# Reshaping a minibinder against a plant PITH domain protein

A phenylalanine sits on a helix at this binding site, a broad aromatic ring beside loops rich in acidic residues. It belongs to our target, a PITH domain-containing protein from Streptophyta, and facing it is a helical minibinder of 63 residues.

Target sequence: MATSAAKGQTDLLDQIDWPSVECLNESSDHPVANALKQGYRDDDGLILESDADEQILLTVPFQQVVKLHSLGLKAPSDSGPKKVKLFTNRTSLGFSEATDGLVPQQEIIFTPEQLDGTPIPLKYVKFQGVRSLTIFVESNQEDEDTTKIQKILLLGSTVETTDMKALKKVDEHQH

Starting binder: MKKSEKYVAELIKLYLSEGKTPSQVRDLIVAERMKSGVLSGMSPEELKAVFRKHMHKAIDANR

A model of the two together, with the target as the first chain:
Amino acid sequence: MATSAAKGQTDLLDQIDWPSVECLNESSDHPVANALKQGYRDDDGLILESDADEQILLTVPFQQVVKLHSLGLKAPSDSGPKKVKLFTNRTSLGFSEATDGLVPQQEIIFTPEQLDGTPIPLKYVKFQGVRSLTIFVESNQEDEDTTKIQKILLLGSTVETTDMKALKKVDEHQH
Amino acid sequence: MKKSEKYVAELIKLYLSEGKTPSQVRDLIVAERMKSGVLSGMSPEELKAVFRKHMHKAIDANR
């Protein structure tokens, strides 16, 4: 059954500045591309897995400023993320800062039922001008030694698209 | 900083320099704790916290 996206929201996959994506504490055998990159993230057998411990610090830069609407995670109910902190517009955020040094734009406590890939709406006013998103997975569902993620879905729109719609509206009124 | 914490930090540097992955380093240090020595006085919770602190610092520095 097809899931309809929110009106005016699209998958931001093609807006990701892929060469600049950084995922700290990923397993070399189970890197972030498995959960985020087109083609890979639709295969539940291809996972992102943490390495040294359960925490993952993923920074997703965009090719242009975006308006981020919602975040979807598909993950196992036992090893999938639980406490997730979202930071915007940081490029060198470390584990210490993510844990205690900075106030996140949003903190989400995922339930196992919310790990089916269904997008969770974000706080509207906090995500209107995002050049990069940092996703800090601080804990997982059943305190497993590592965290596993099958798919990361980012829905939103571009600021450029919004500007073009505004210009189009003005031209129509002036004619 | 405690002698045991310094030793954990030194082991992390050593094992990473030998080409071990972060999870391999974790397993080697847990095995060190099971031996009679500097680390045997650390609780599992203390070792986990100390290891996380210094391994995260090493990962941050290596980005």
């Amino acid at each position: 059954m097809a899931t309809s996206a929110a009106k005016g929201q699209t998958d931001l996959l093609d807006q990701i500045d892929w060469p600049s994506v950084e995922c700290l504490n990923e397993s070399s055998d189970h890197p972030v591309a498995n959960a985020l990159k087109q083609g890979y993230r639709d295969d539940d057998g291809l996972i992102l897995e943490s390495d040294a411990d359960e925490q993952i610090l993923l920074t997703v830069p965009f090719q242009q400023v975006v308006k981020l609407h919602s975040l979807g995670l598909k993950a196992p109910s036992d090893s999938g993320p639980k406490k997730v902190k979202l930071f915007t517009n940081r490029t060198s955020l470390g584990f210490s800062e993510a844990t205690d040094g900075l106030v996140p734009q949003q903190e989400i406590i995922f339930t196992p039922e919310q790990l089916d890939g269904t997008p969770i709406p974000l706080k509207y006013v906090k995500f209107q001008g995002v050049r990069s998103l940092t996703i800090f997975v601080e804990s997982n569902q059943e305190d497993e030694d590592t965290t596993k993620i099958q798919k990361i879905l980012l829905l939103g729109s571009t600021v450029e698209t919004t500007d073009m719609k505004a210009l189009k509206k003005v031209d129509e009124h002036q004619h | 900083m405690k002698k045991s914490e310094k030793y954990v930090a030194e082991l992390i540097k050593l094992y990473l320099s030998e080409g071990k992955t972060p999870s391999q380093v974790r397993d080697l240090i847990v095995a060190e704790r099971m031996k009679s020595g500097v680390l045997s006085g650390m609780s599992p919770e203390e070792l986990k916290a100390v290891f996380r602190k210094h391994m995260h610092k090493a990962i941050d520095a290596n980005r």

All structures and binding outcomes here are computed, and none is measured. Each mutant is built on the running best and compared with it, and its mutations carry forward only if it ranks higher. Mutations always refer to the binder.

## Mutant 1: R26I, R52Q, D60L

The bottom line on R26I, R52Q and D60L is far poorer predicted binding. In the starting design, the binder's Arg26 (helix 2) hydrogen-bonds to the backbone of target Asp51 and Ala52, while its Arg52 (helix 3) forms salt bridges with target Asp53 and Glu54. Its Asp60 only grazes the target.

The mutant cannot be placed reliably, so its contacts are unknown. Removing positive charge opposite an acidic loop is a plausible cause.

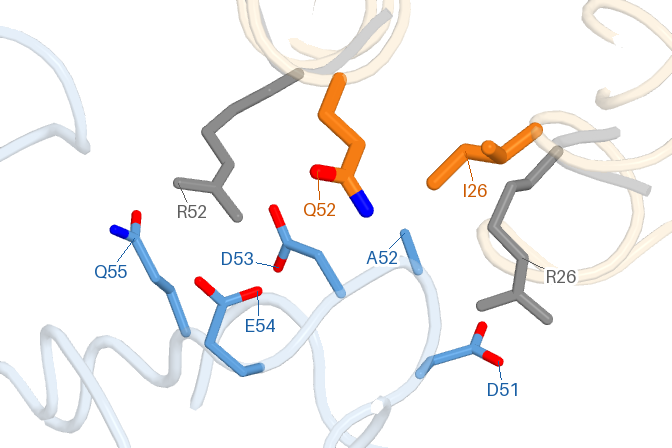
R26I and R52Q near target Asp51 to Gln55, laid onto the earlier design's pose, with old side chains gray, new ones orange and target residues blue. The close-ups each come from a single predicted structure, whose polar contacts are dashed; the text goes by what most predictions agree on, which may be fewer bonds.

## Mutant 2: S23F, R63G

Provided S23F and R63G are present, the binder's hold is predicted to loosen sharply. Ser23, in binder helix 2, hydrogen-bonds to target Asp51. The binder's last residue, Arg63, pairs with target Glu22, rests against Leu24 and hydrogen-bonds to the backbone of Ser92 and Leu93.

No trustworthy arrangement emerges. Phenylalanine lacks serine's hydroxyl and glycine has no side chain, so either loss could matter.

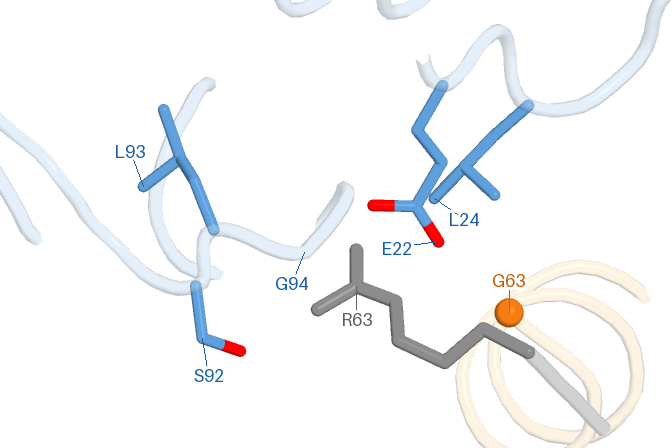
R63G beside target Glu22, Leu24, Ser92 and Leu93.

## Mutant 3: R26N, R52T

It seems from the model that R26N and R52T are highly unfavorable to binding, and the complex is left unresolved. Both replacements can form hydrogen bonds, but they are short and neutral. Polarity alone apparently cannot supply the reach and charge that these arginines bring to the target's acidic loop.

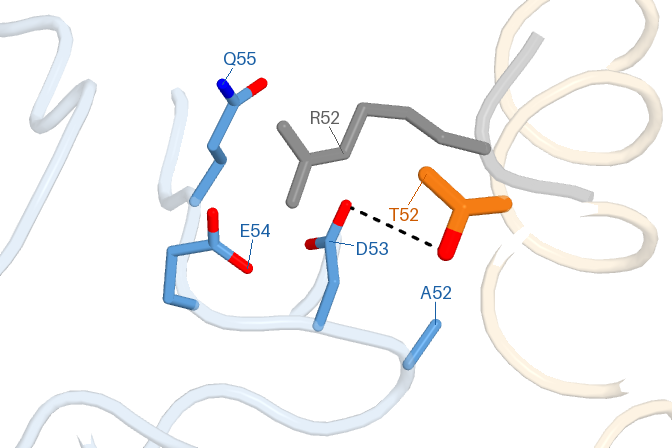
R52T facing target Ala52, Asp53, Glu54 and Gln55.

## Mutant 4: H56Q, D60A

Incorporating H56Q and D60A is expected to reduce affinity. In binder helix 3, His56 hydrogen-bonds to target Asp53 and lies against Gln55 and Phe95. Glutamine keeps the Asp53 bond and the Phe95 contact, and also hydrogen-bonds to Gln55. Binder Asp60 brushes target Leu24, Gly94 and Phe95, whereas alanine brushes only Gly94.

With so much preserved, the contacts do not clearly explain the decline. The loss of a flat ring or the shorter side chain at 60 may contribute.

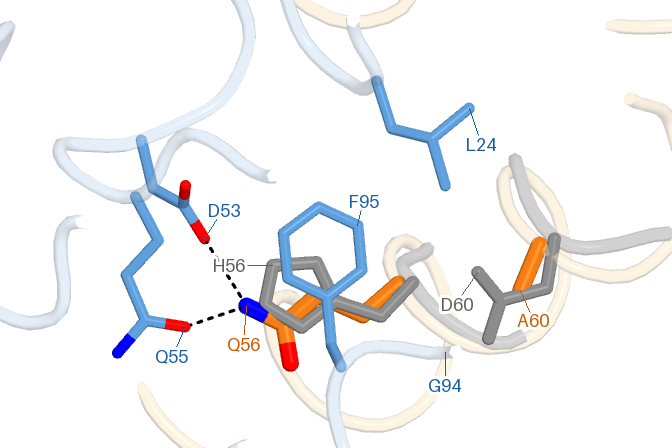
H56Q and D60A with target Leu24, Asp53, Gln55, Gly94 and Phe95.

## Mutant 5: D27K, D60E

The pair D27K and D60E strengthens predicted binding. Binder position 27, in helix 2, has no lasting target contact before or after. At 60, glutamate settles against target Gly94 and Phe95 and hydrogen-bonds to the Phe95 backbone, where aspartate had scarcely reached. Binder Ser23 also gains a backbone hydrogen bond to target Asp51.

Glutamate's extra methylene probably closes the gap, though Lys27 could help by making the binder more positive near an acidic surface. Both mutations enter the running best.

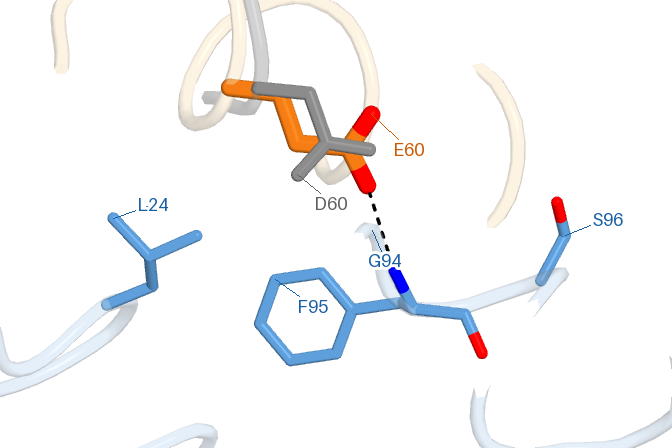
D60E beside target Leu24, Gly94, Phe95 and Ser96.

## Mutant 6: S23D, R26L

In silico, the affinity of the S23D, R26L mutant declines steeply relative to the running best. Binder Ser23 is hydrogen-bonded to target Asp51, but aspartate makes only glancing contact, as might be expected between like charges. Leucine at 26 gives up arginine's bond to the backbone of target Ala52 and finds no steady partner. Helix 2 appears to lose much of its grip.

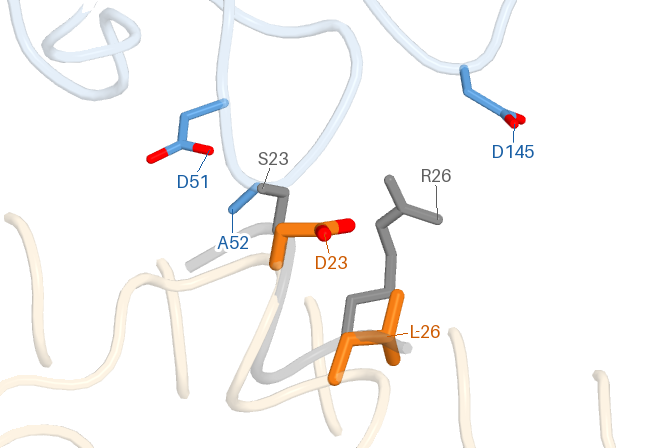
S23D and R26L near target Asp51, Ala52 and Asp145.

## Mutant 7: R26F, R52Y

For R26F and R52Y, the bottom line is much poorer computed binding, with no dependable placement on the target. Aromatic rings keep the bulk of the binder's arginines but not their charge. Size seems a poor substitute for bonds to the target's Ala52 backbone and its Asp53 and Glu54 carboxylates.

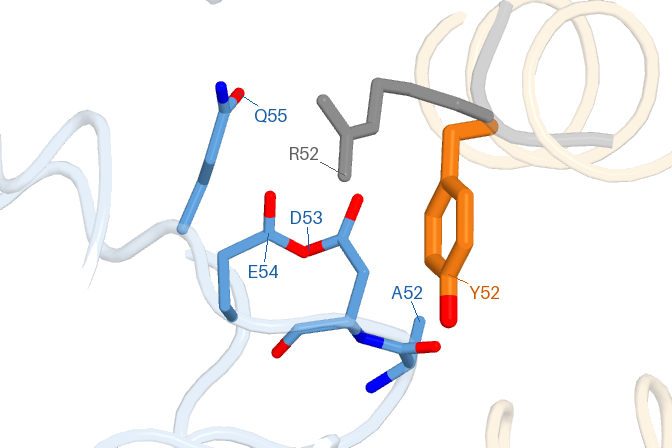
R52Y laid onto the earlier design's pose, near target Ala52, Asp53, Glu54 and Gln55.

## Mutant 8: K48H, R52L

With K48H and R52L present, the binder's hold should loosen greatly, according to the model. Neither lysine nor histidine at 48, in binder helix 3, contacts the target steadily. Leucine at 52 still touches target Asp53, but the salt bridges to Asp53 and Glu54 are gone. Binder Ser23 also trades its packing against target Asp51 for a hydrogen bond to that residue's backbone.

Binder Arg26 is intact here, which suggests that Arg52 matters in its own right, although K48H is not ruled out.

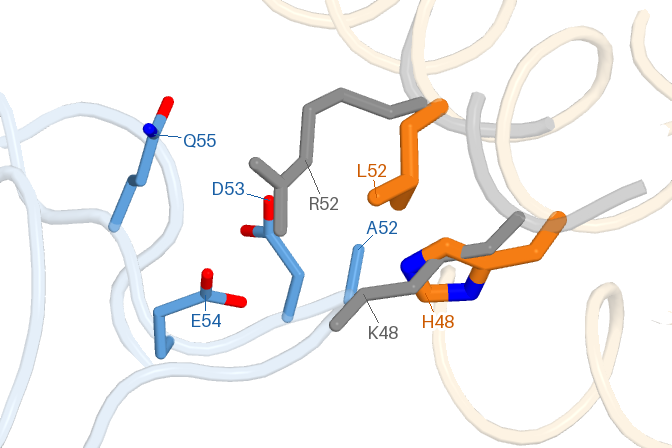
K48H and R52L near target Ala52, Asp53, Glu54 and Gln55.

## Mutant 9: R26Q, I59Q, R63H

It appears that R26Q, I59Q and R63H are very unfavorable to predicted binding. Ile59, in binder helix 3, nestles against target Leu24 and Asn25, and glutamine makes that hydrophobic position polar. The other mutations remove the arginines that reach target Ala52 and Glu22. The model finds no convincing complex, and the blame cannot be divided.

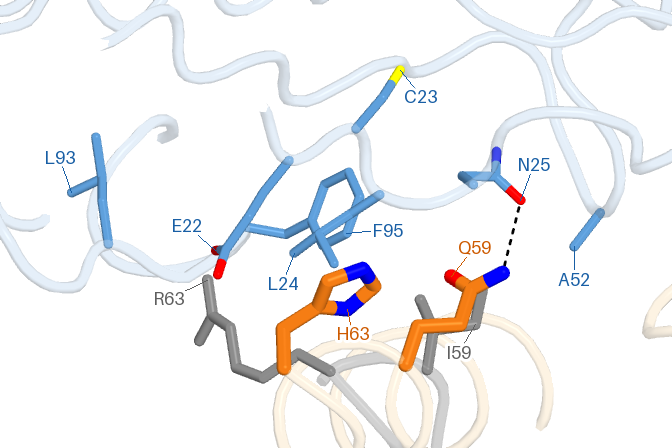
I59Q and R63H near target Glu22, Leu24, Asn25, Leu93 and Phe95.

## Mutant 10: M55F, H56F

Incorporating M55F and H56F is predicted to cut affinity severely, leaving the binder's position uncertain. Met55, in binder helix 3, only skims target Ala52, and a rigid ring may fit less easily there. Phenylalanine at 56 keeps a ring that could meet target Phe95, but it cannot make histidine's hydrogen bond to Asp53.

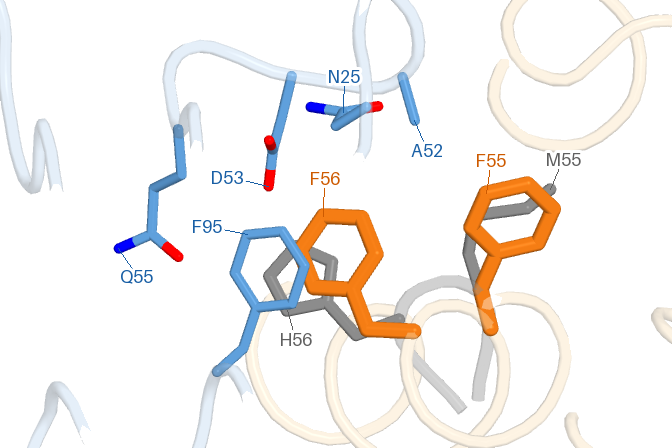
M55F and H56F with target Asn25, Ala52, Asp53, Gln55 and Phe95.

## Mutant 11: P22H, H56N

Together, P22H and H56N greatly weaken modelled binding. Pro22, in binder helix 2, sits against target Asp51 and Ala52. Histidine keeps those contacts and adds hydrogen bonding to Asp51, while binder Phe51 gains contact with target Ala52. Asparagine at 56 still touches target Phe95 but loses Asp53.

That lost bond may outweigh the gains, or proline's rigidity may be valuable for shaping helix 2.

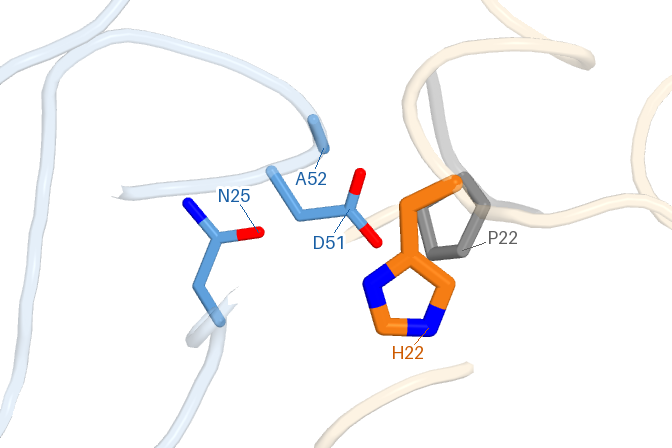
P22H beside target Asn25, Asp51 and Ala52.

## Mutant 12: R52I, I59V, R63G

In silico, the R52I, I59V, R63G mutant falls far below the running best in affinity and has no credible docking arrangement. Valine offers target Leu24 and Asn25 a little less surface than isoleucine. The likelier problem is losing the binder's salt bridges to target Asp53, Glu54 and Glu22 all at once.

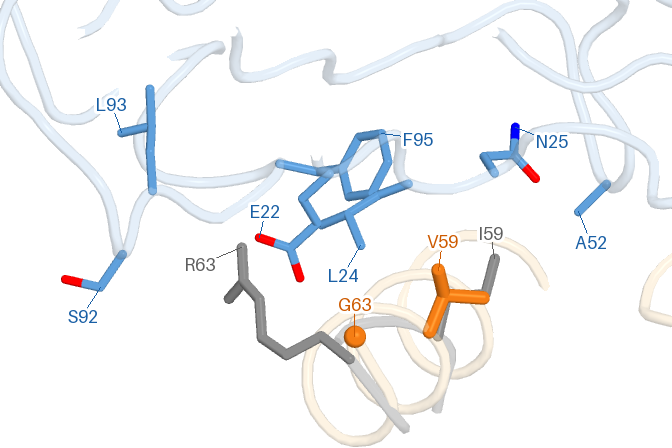
I59V and R63G near target Glu22, Leu24, Asn25, Ser92 and Leu93.

## Mutant 13: P22Y, R63K

The verdict on P22Y and R63K is poorer predicted binding. Tyrosine at binder position 22 keeps proline's contacts, reaches target Asn25 and adds a backbone hydrogen bond to Asp51. Lysine at 63 lies against target Glu22 and Leu24, but loses the salt bridge and the bonds to the Ser92 and Leu93 backbone.

Lysine keeps the charge, so arginine's broad guanidinium group, which can bond in several directions, may be what counts. Losing proline could also contribute.

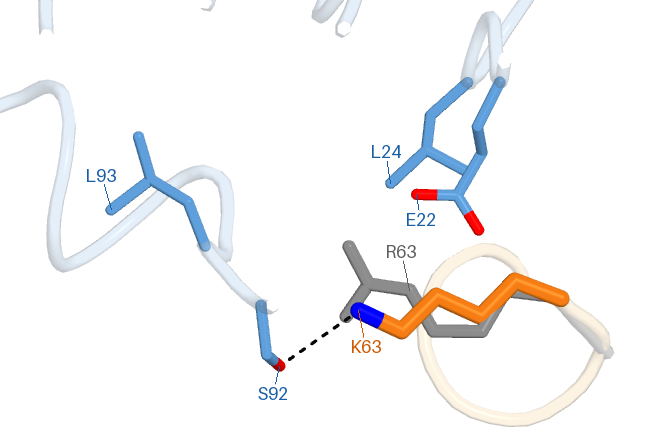
R63K beside target Glu22, Leu24, Ser92 and Leu93.

## Mutant 14: K6E, H56Y

Provided K6E and H56Y are present, the binder's hold is expected to stay about the same. Position 6, in binder helix 1, makes no steady target contact either way. Tyrosine at 56 preserves histidine's bond to target Asp53 and its contact with Phe95, and also engages Gln55. Elsewhere, binder Lys48 pairs with target Glu54, and binder Phe51 meets target Ala52.

A ring bearing a hydrogen-bonding group seems to suit position 56. The added contacts bring no clear gain, however, and neither mutation is kept.

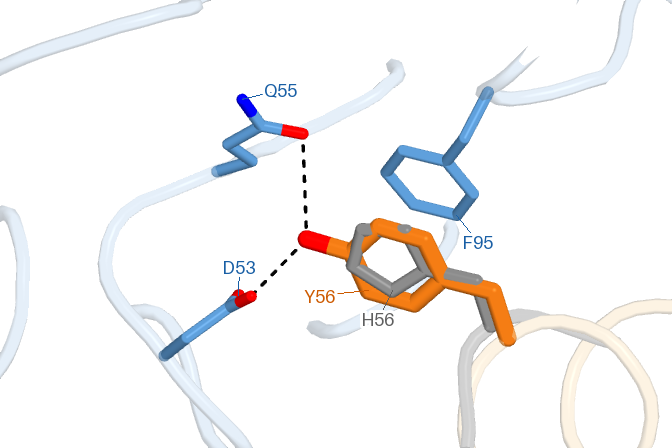
H56Y among target Asp53, Gln55 and Phe95.

## Mutant 15: F51L, R52P, E60D

It seems that F51L, R52P and E60D, placed in the running best, are deeply unfavorable to computed binding. No reliable complex forms in the model. Binder Phe51 has only a light contact with target Ala52 to lose. Proline at 52, however, cannot pair with target Asp53 and Glu54 and may distort helix 3, while aspartate at 60 restores the side chain that scarcely reached target Phe95.

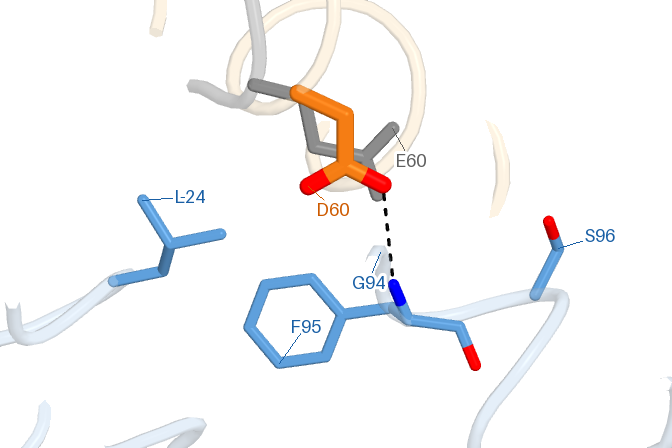
E60D beside target Leu24, Gly94, Phe95 and Ser96.

## Mutant 16: I12V, Y15W, V30K

Incorporating I12V, Y15W and V30K is predicted to boost affinity. Positions 12 and 15, in binder helix 1, have no steady target contact before or after. Val30, in helix 2, has none either, but lysine forms a salt bridge with target Asp145, and binder Arg26 joins it there. Binder Lys48 also pairs with target Glu54, and binder Phe51 meets target Ala52.

Those last contacts appeared in mutant 14 without a gain, so Asp145 is the more likely explanation. The helix 1 mutations might still help by adjusting the fold. All three join the running best.

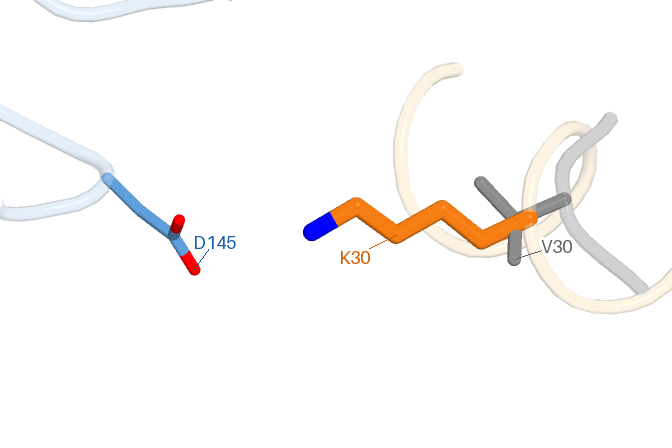
V30K with target Asp145.

## Mutant 17: S23P, R52F

The combination of S23P and R52F drastically weakens predicted binding, and the model cannot settle on a complex. Proline lacks the backbone NH with which binder Ser23 can bond to target Asp51. Phenylalanine at 52 might mimic arginine's contact with target Gln55, but not its salt bridges to Asp53 and Glu54.

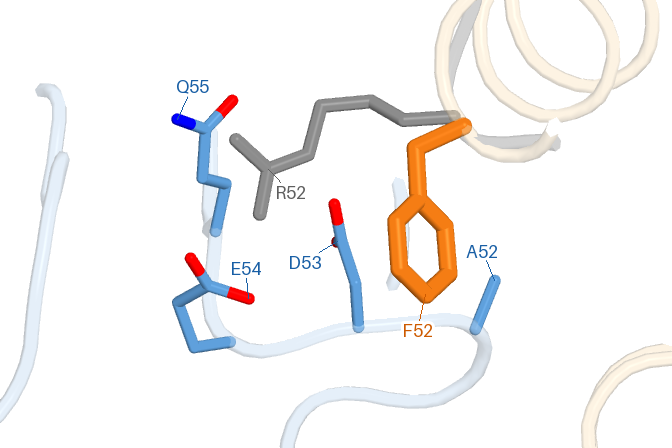
R52F facing target Ala52, Asp53, Glu54 and Gln55.

## What the target wants

The best design overall is mutant 16, which carries I12V, Y15W, D27K, V30K and D60E. It ranks far above the start, with a confidently predicted interface.

Final binder: MKKSEKYVAELVKLWLSEGKTPSQVRKLIKAERMKSGVLSGMSPEELKAVFRKHMHKAIEANR

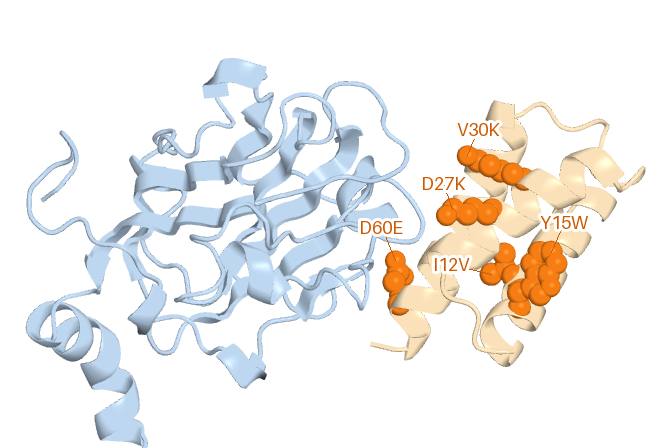
The final complex, with the target pale blue, the binder pale orange and side chains that differ from the start as orange spheres.

The predictions favor long, positive side chains opposite the target's acids. Binder Arg52 serves Asp53 and Glu54, with Lys48 also reaching Glu54. Binder Arg26 and Lys30 meet Asp145, and Arg63 meets Glu22. Arg26 and Arg63 also bond to the target's backbone, a role that lysine does not reproduce at 63.

Around target Phe95, the model prefers a hydrogen-bonding ring at binder position 56, either histidine or tyrosine, and the reach of glutamate at 60. Binder Pro22 and Ser23 fit against target Asp51. Hydrophobic side chains complete the interface, with binder Phe51 and Met55 against target Ala52 and binder Ile59 against target Leu24 and Asn25.

Every mutation was tried in company, so these individual roles are inferences. With that caution, the predictions argue against replacing Arg26, Arg52 or Arg63, putting an acid, a bulky ring or proline at 23, shortening Glu60, or giving up the bond from position 56 to target Asp53.